Substitutions in a nanobody against a DUF1801 protein

The target is a DUF1801 domain-containing protein from Maritimibacter, or possibly one domain of it.

Target sequence: MAGKAETDDMKALAQRLVAIIHAALPDATLGQKWNAPSFAVAGRDLITLNLPPKGGQVRVIFHRGAKAKDTDTGARLIDEPEGRLTWPSDQRAIACFKLGEDIDGDWLSRVCQNWVRAAALG

Starting nanobody, numbered sequentially along the chain: QVQLVESGGGLVQPGGRLRLSCAASGFTSPILLMQWYRQSPGTERELVAAILLDTGKTDYGDSVKGRFTISRDNAKTTVYLEMNSLKPEDTATYYCSAFSNFQFYWGRGTQVTVSS

Every structure here, and every gain, loss or lack of change in binding, is computed rather than measured.

Design 1. In the starting binder's CDR3 loop, F99 rests against target Q15, V18 and P37, and F104 against target Q32 and P37. What happens with F99M and F104T?

Prediction: Binding is weaker, and the starting design remains the current lead. The variant cannot be placed reliably on the target. Removing both rings may leave target P37 poorly covered.

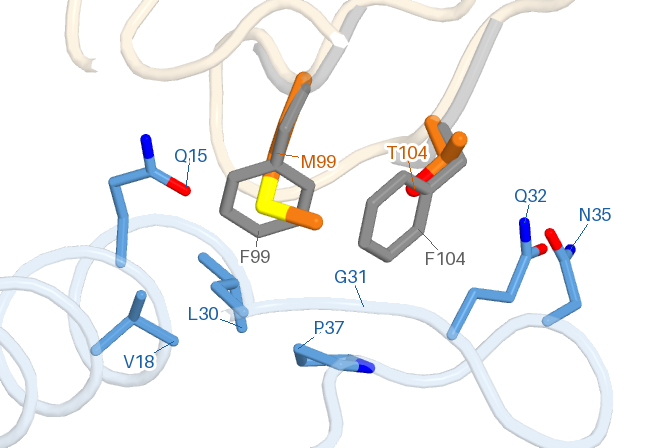
F99M and F104T are overlaid on the earlier pose near target Q15, V18, Q32 and P37, with old side chains gray, new ones orange and target residues blue. Only one of the repeated predictions is pictured each time, with dashes for its possible hydrogen bonds; the description keeps to bonds found in a majority of the models.

Design 2. Binder F102 in CDR3 touches target K11, A14, P37, L49 and L51, and its backbone hydrogen-bonds to target Q15. Binder Q103 grazes target K11, while P30 in CDR1 has no lasting contact. How do P30D, F102H and Q103G fare?

Prediction: The modelled binding weakens, so none is kept. No dependable pose emerges, and the loss cannot be assigned to any one substitution.

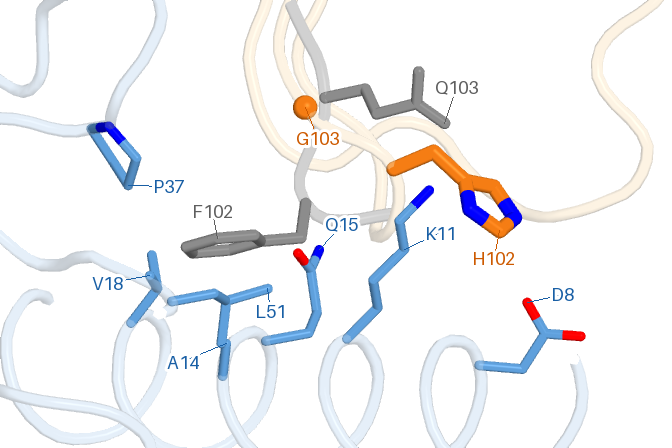
F102H and Q103G are overlaid on the earlier pose near target K11, A14, Q15 and P37.

Design 3. Binder L52 in CDR2 leans on target H22, binder N101 brushes target K11 and Q15, and binder F104 covers target Q32 and P37. What do L52T, N101L and F104L do?

Prediction: Expected binding is again weaker than in the current lead. The pose is uncertain, though smaller side chains at 52 and 104 plausibly give up useful nonpolar surface.

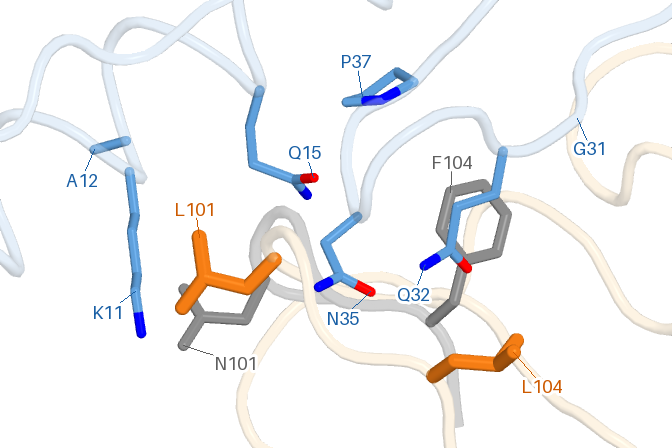
F104L and N101L are shown with target K11, Q15, Q32 and P37.

Design 4. Binder F99 and F102 both touch target P37 and the helix carrying target Q15. What follows from F99M with F102V?

Prediction: Computed binding is about unchanged, and the current lead stays. With no trustworthy pose, it is unclear why losing these rings costs so little.

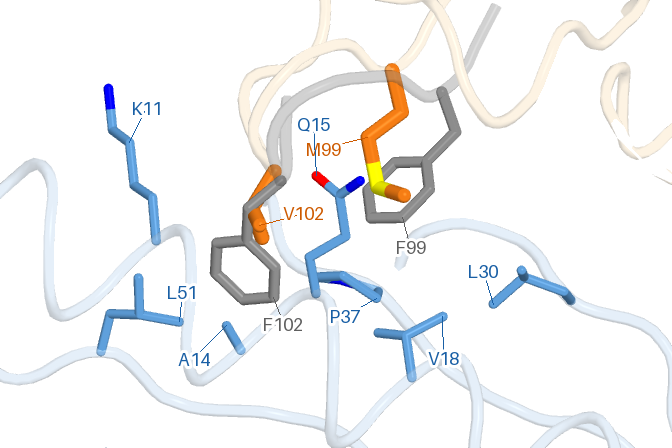
F102V and F99M are shown with target A14, Q15, V18 and P37.

Design 5. Binder L32 in CDR1 touches target Q15, T55 in CDR2 has no regular partner, and F102 lies among target K11, A14, P37, L49 and L51. What is the effect of L32F, T55L and F102H?

Prediction: Predicted binding is much stronger, and this becomes the current lead. The binder shifts. Its F32 takes over target K11 and A14, its H102 moves to target P53, and its L55 meets target Q15 through packing and a backbone hydrogen bond. Binder L52 trades target H22 for V18. Larger nonpolar groups against the helix may favor this arrangement, but F102H also appeared in design 2, and credit belongs to the combination.

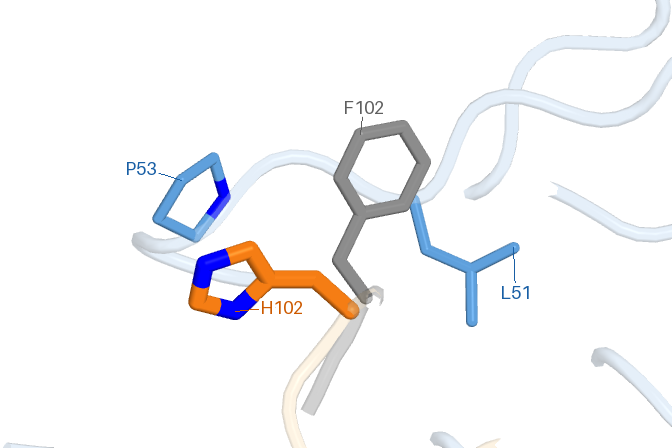
F102H is shown near target L51 and P53, with the old binder laid onto the new pose.

Design 6. Binder Q35 in CDR1 hydrogen-bonds to target Q32 and the backbone of target L30. Binder F99 now lies on target A36, P37 and L51. How does the design respond to Q35T and F99W?

Prediction: Modelled binding becomes far weaker, and the pair is dropped. The pose is unresolved. Threonine is probably too short to make glutamine's bonds, and tryptophan may crowd its site.

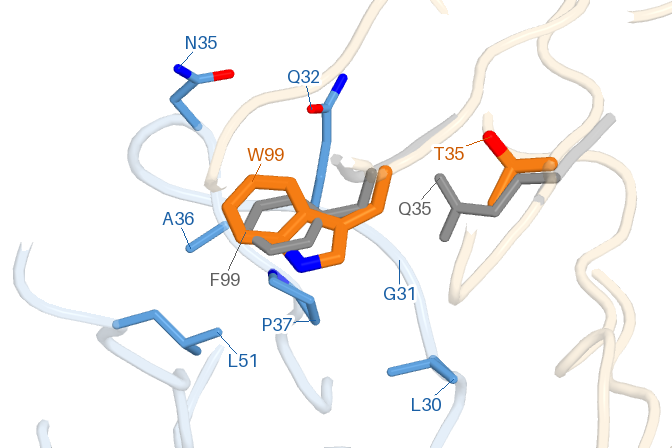
F99W and Q35T are shown with target L30, Q32, P37 and L51.

Design 7. The backbone of binder I31 in CDR1 hydrogen-bonds to target K11. Binder D54 in CDR2 forms a salt bridge with that lysine, and both touches and hydrogen-bonds to target Q15. What comes of I31F and D54T?

Prediction: The current lead holds, as expected binding is much weaker. Binder F31 finds no stable partner, and T54 bonds to target H22 instead. Losing the negative charge opposite target K11 is a likely contributor.

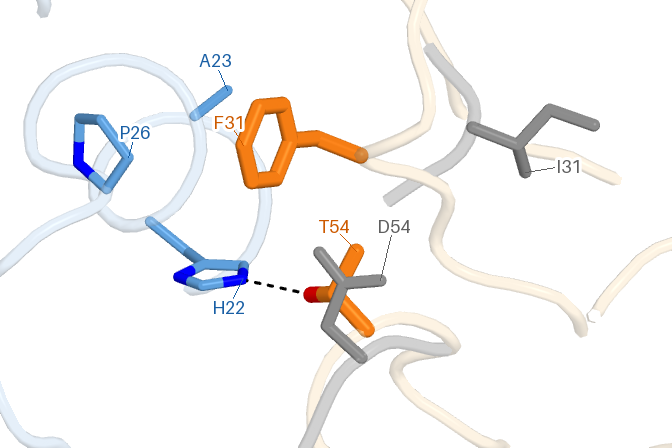
D54T and I31F are shown with target H22, A23 and P26, the old binder laid onto the new pose.

Design 8. Binder L52 sits against target Q15 and V18, while its neighbor L53 only skims target Q15. Where do L52G and L53Y lead?

Prediction: They give far weaker computed binding and are set aside. No clear pose forms. Glycine has no side chain to cover target V18 and may also loosen CDR2.

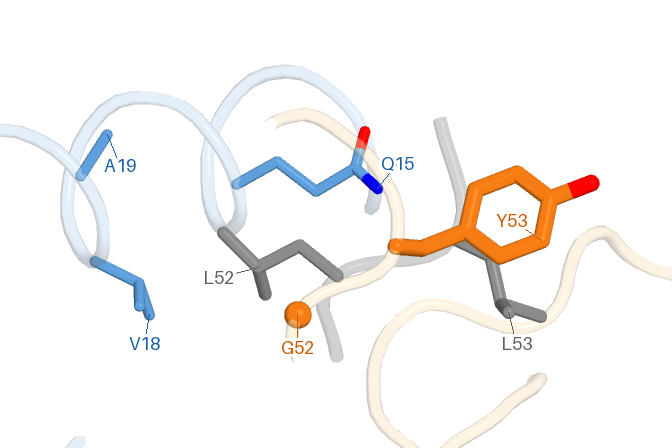
L52G and L53Y are shown with target Q15, V18 and A19.

Design 9. Binder F32 covers target K11 and A14, and A50 in CDR2 lightly touches target L30. Binder F104 spans target Q32, N35, A36 and P37, its backbone bonded to target N35. What about F32Y, A50F and F104T?

Prediction: Binding is predicted to be much weaker, leaving the current lead in place. The placement is unreliable. A buried hydroxyl at 32, crowding at 50 or lost coverage at 104 could each contribute.

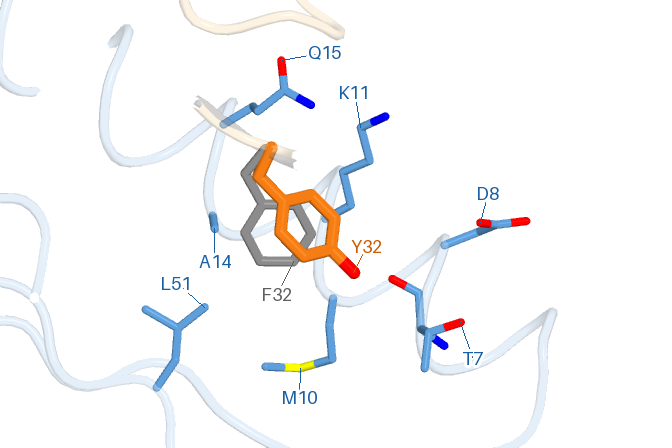
F32Y is overlaid on the earlier pose near target K11, A14 and Q15.

Design 10. Binder L33 in CDR1 touches target L30 and P37, and binder F99 and F104 also meet that proline. How do L33I, F99M and F104L compare with the current lead?

Prediction: Their modelled binding is far weaker, so they are discarded. The binder has no well-defined position. All three residues stay nonpolar, which suggests that shape matters around target P37.

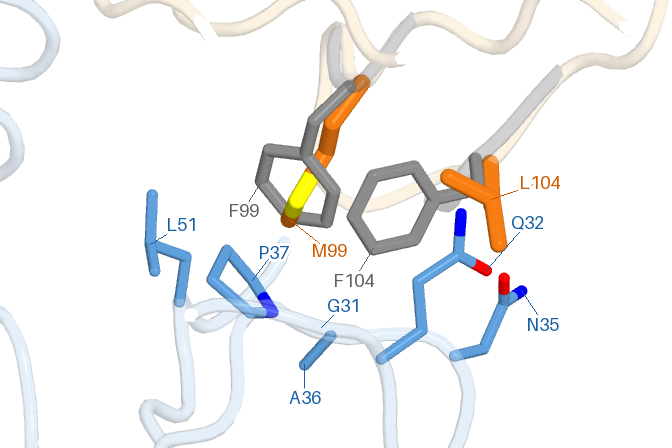
F99M and F104L are overlaid on the earlier pose near target Q32, A36, P37 and L51.

Design 11. Binder L53 makes only glancing contact with target Q15, whereas F104 lies along target Q32, N35, A36 and P37. What results from L53H and F104S?

Prediction: Much weaker expected binding rules out this pair. No convincing pose appears, but serine presumably cannot replace the broad face of a ring.

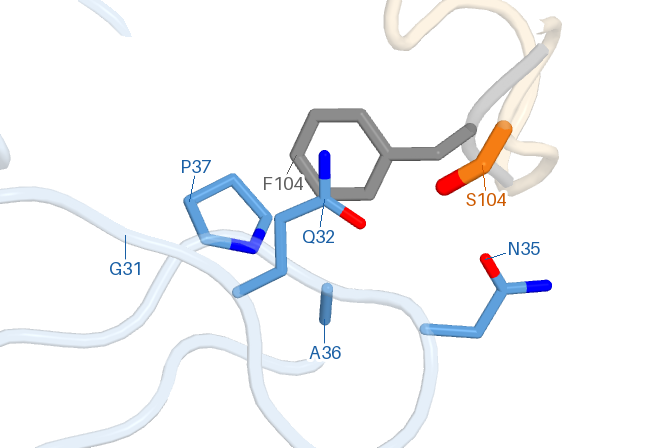
F104S is overlaid on the earlier pose near target Q32, N35, A36 and P37.

Design 12. Binder I31 and L55 hydrogen-bond through their backbones to target K11 and Q15 respectively, and L55 also rests on that glutamine. What do I31L and L55F bring?

Prediction: Computed binding turns far weaker, and neither is retained. The pose is in doubt, and the earlier contacts do not explain so large a loss, since either backbone bond could in principle survive.

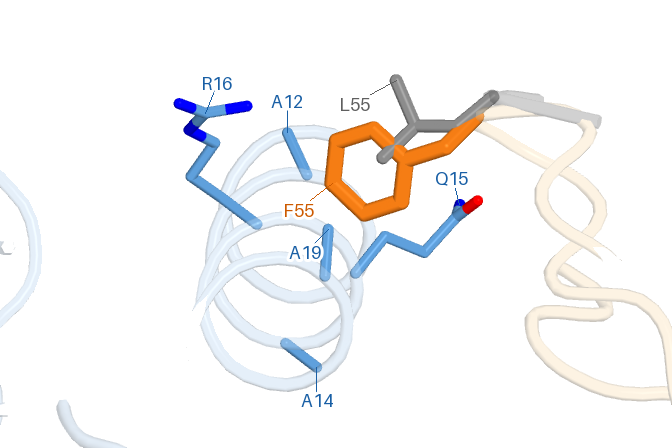
L55F is overlaid on the earlier pose near target Q15, R16 and A19.

Design 13. Binder P30 now touches target T7 and K11, while N101 has no consistent contact. What happens with P30D and N101G?

Prediction: Predicted binding is stronger, making this the current lead. Binder D30 keeps the contact with target T7, G101 grazes target L51, and binder Q35 gains a hydrogen bond to the backbone of target G31. Removing a proline and adding a glycine may let the loops settle. P30D was also part of design 2, so any benefit appears to depend on context.

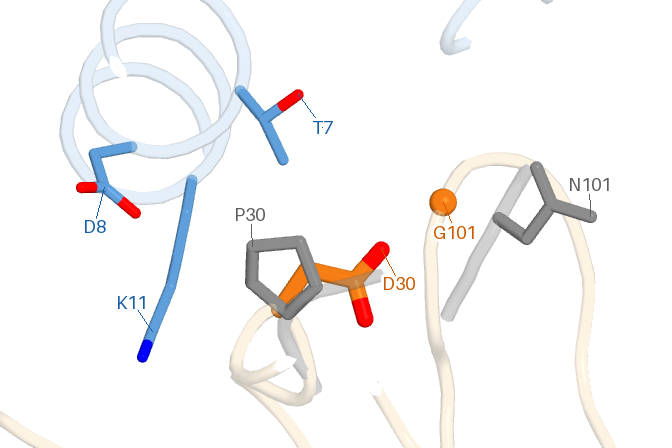
P30D and N101G are shown with target T7, D8 and K11.

Design 14. Binder D59 in CDR2 touches target H22, T29 and L30, hydrogen-bonding to the histidine and the leucine's backbone. Binder F104 still spans target Q32, N35, A36 and P37. What is the effect of D59E and F104Y?

Prediction: Modelled binding is much weaker, and the current lead is unchanged. Binder Y104 keeps the ring's contacts, and E59 keeps its hydrogen bonds but no longer packs against target H22. Binder Q35 loses its bond to target G31, while the backbone bond from binder L55 to target Q15 reappears. These modest differences do not account for the size of the loss.

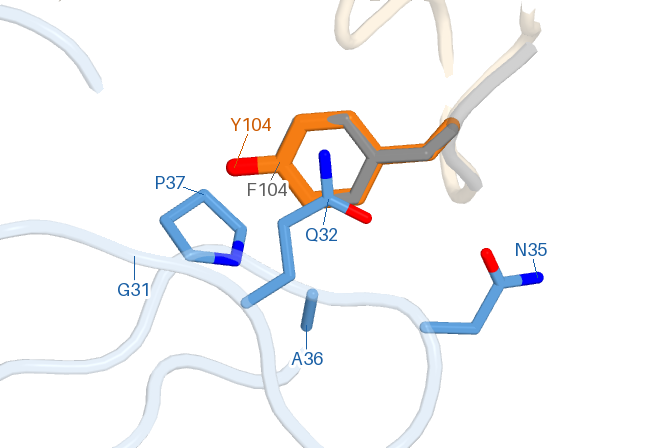
F104Y is shown with target Q32, N35, A36 and P37.

Design 15. Binder D54 engages target K11 and Q15, binder D59 bonds to target H22 and L30, and binder F99 touches target A36, P37 and L51. How do D54F, D59Y and F99Y fare?

Prediction: The trio is rejected, with far weaker expected binding. Binder F54 and Y59 still touch the target but lose the aspartates' polar bonds, and Y99 no longer reaches target L51. Binder D30 gains a salt bridge to target K11, apparently too little to compensate.

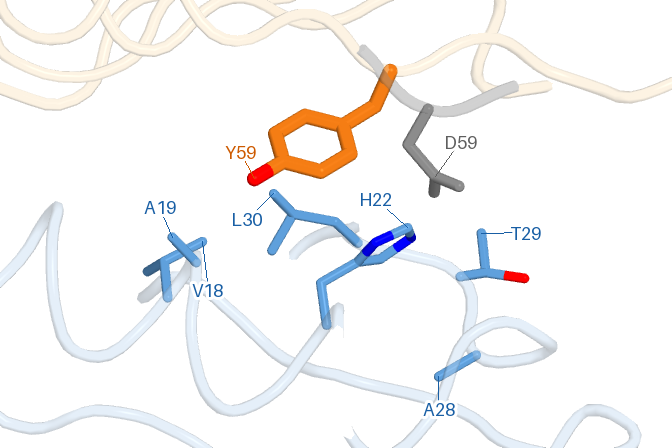
D59Y is shown with target V18, H22, T29 and L30.

Design 16. Binder D54 pairs with target K11 and hydrogen-bonds to target Q15, while K57 in CDR2 rests on target A19. What follows from D54H and K57H?

Prediction: Computed binding is much weaker, so the current lead stands. Binder H54 merely touches target Q15, and H57 hardly reaches target A19. Although binder D30 again pairs with target K11, the results of designs 7, 15 and 16 together suggest that position 54 needs its carboxylate.

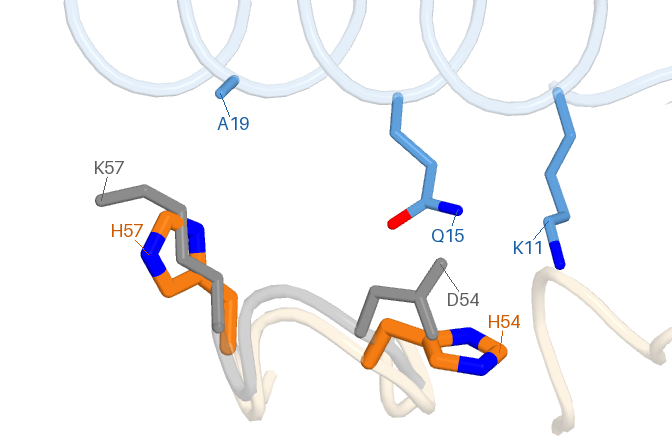
D54H and K57H are shown with target K11, Q15 and A19.

Design 17. The backbone of binder S29 in CDR1 bonds to target K11, and binder F32 covers target K11, A14 and Q15. Binder D59 sits on target H22, T29 and L30. What do S29T, F32M and D59W do?

Prediction: Predicted binding grows stronger, and all three enter the current lead. Binder W59 keeps a hydrogen bond to target H22, loses the one to target L30, and extends the packing to target V18. Binder M32 keeps the ring's partners, binder T29 touches target T7, and binder D30 pairs with target K11, while binder D54 and L55 lose some hold on target Q15. Tryptophan may help by combining wide coverage with a hydrogen bond, which neither E59 nor Y59 managed, but its effect is not isolated.

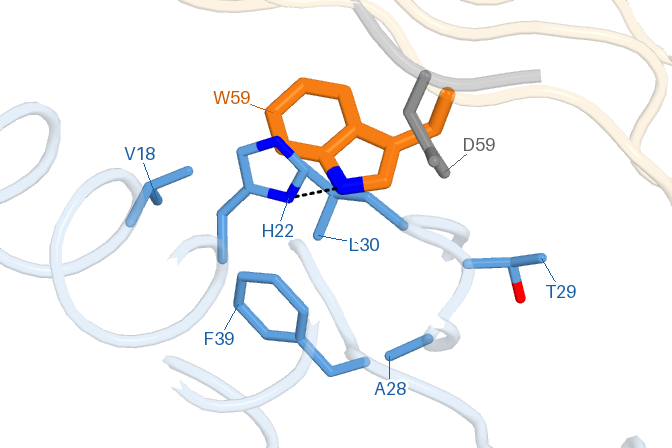
D59W is shown with target V18, H22, T29 and L30.

Design 18. Binder I31 only brushes target K11, binder F99 lies on target A36, P37 and L51, and binder H102 touches target L51 and P53. What comes of I31L, F99N and H102T?

Prediction: Modelled binding is far weaker, and the substitutions are dropped. The binder adopts another pose, with N99 bonded to the backbone of target A19, T102 grazing target L30 and L31 without a steady partner. Small polar residues probably suit the nonpolar patch around target L51 poorly.

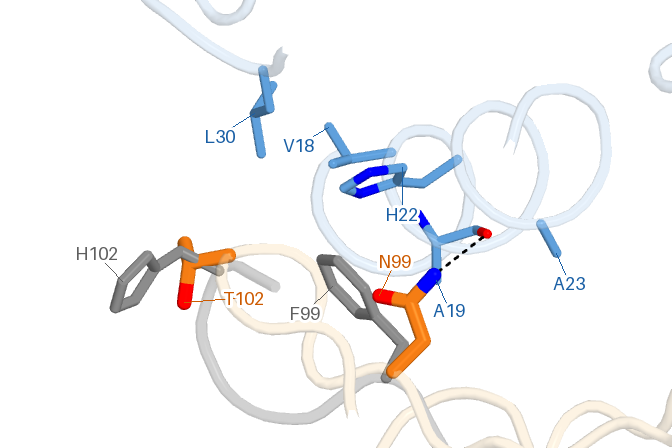
F99N and H102T are shown near target A19, H22 and L30, with the old binder laid onto the new pose.

Design 19. Binder M32 covers target K11, A14 and Q15, binder Q103 skims target N35, and binder F104 lies along target Q32, N35, A36 and P37. What results from M32N, Q103Y and F104L?

Prediction: The current lead stays, since expected binding is much weaker. In an altered pose, binder N32 touches and bonds to only target Q15, Y103 has no lasting contact, and L104 moves to target H22 and A23. Reduced nonpolar surface at 32 and 104 may release the earlier arrangement.

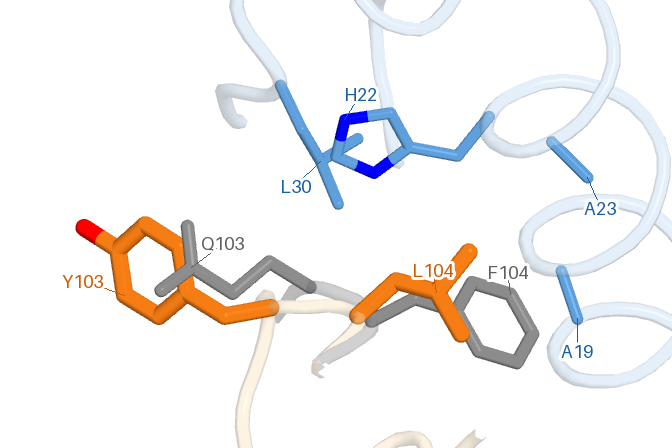
F104L and Q103Y are shown near target H22, A23 and L30, with the old binder laid onto the new pose.

Design 17 is the best overall, with a confidently modelled interface and much stronger predicted binding than the start. It carries S29T, P30D, L32M, T55L, D59W, N101G and F102H.

Final sequence: QVQLVESGGGLVQPGGRLRLSCAASGFTTDIMLMQWYRQSPGTERELVAAILLDLGKTWYGDSVKGRFTISRDNAKTTVYLEMNSLKPEDTATYYCSAFSGHQFYWGRGTQVTVSS

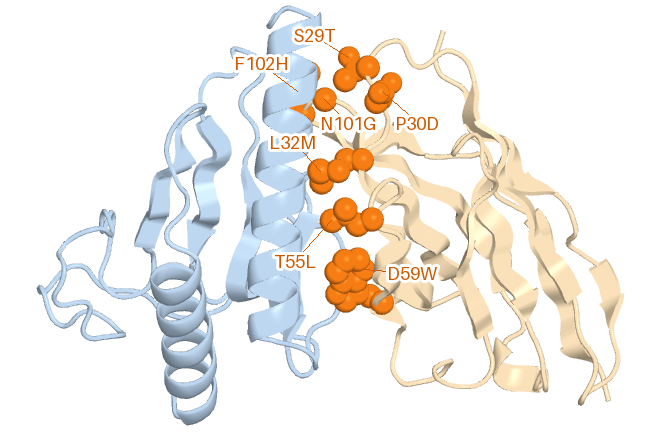
The final complex shows the target in pale blue and the binder in pale orange, with side chains that differ from the start as orange spheres.

Along the target's helix, the predictions favor nonpolar coverage with well-placed negative charge. Binder position 32 takes methionine or phenylalanine against target K11 and A14, L52 covers target V18, and W59 bridges target V18, H22, T29 and L30. Binder D54 and D30 pair with target K11, although D30 also lies near the like-charged target D8.

Around target P37, the predictions favor leucine at binder position 33 and phenylalanine at 99 and 104, with H102 reaching target L51 and P53. The target loop from L30 to Q32 calls for hydrogen-bonding partners, supplied by binder Q35, S97 and framework Y37, while framework L47 and W106 add packing.

The predictions argue against removing the charge at binder position 54, shortening Q35 or L52, and putting polar residues at 32 or 99. Every design that replaces F104, even with tyrosine, is computed to bind more weakly. Because substitutions always come in groups, these preferences remain inferences about individual positions.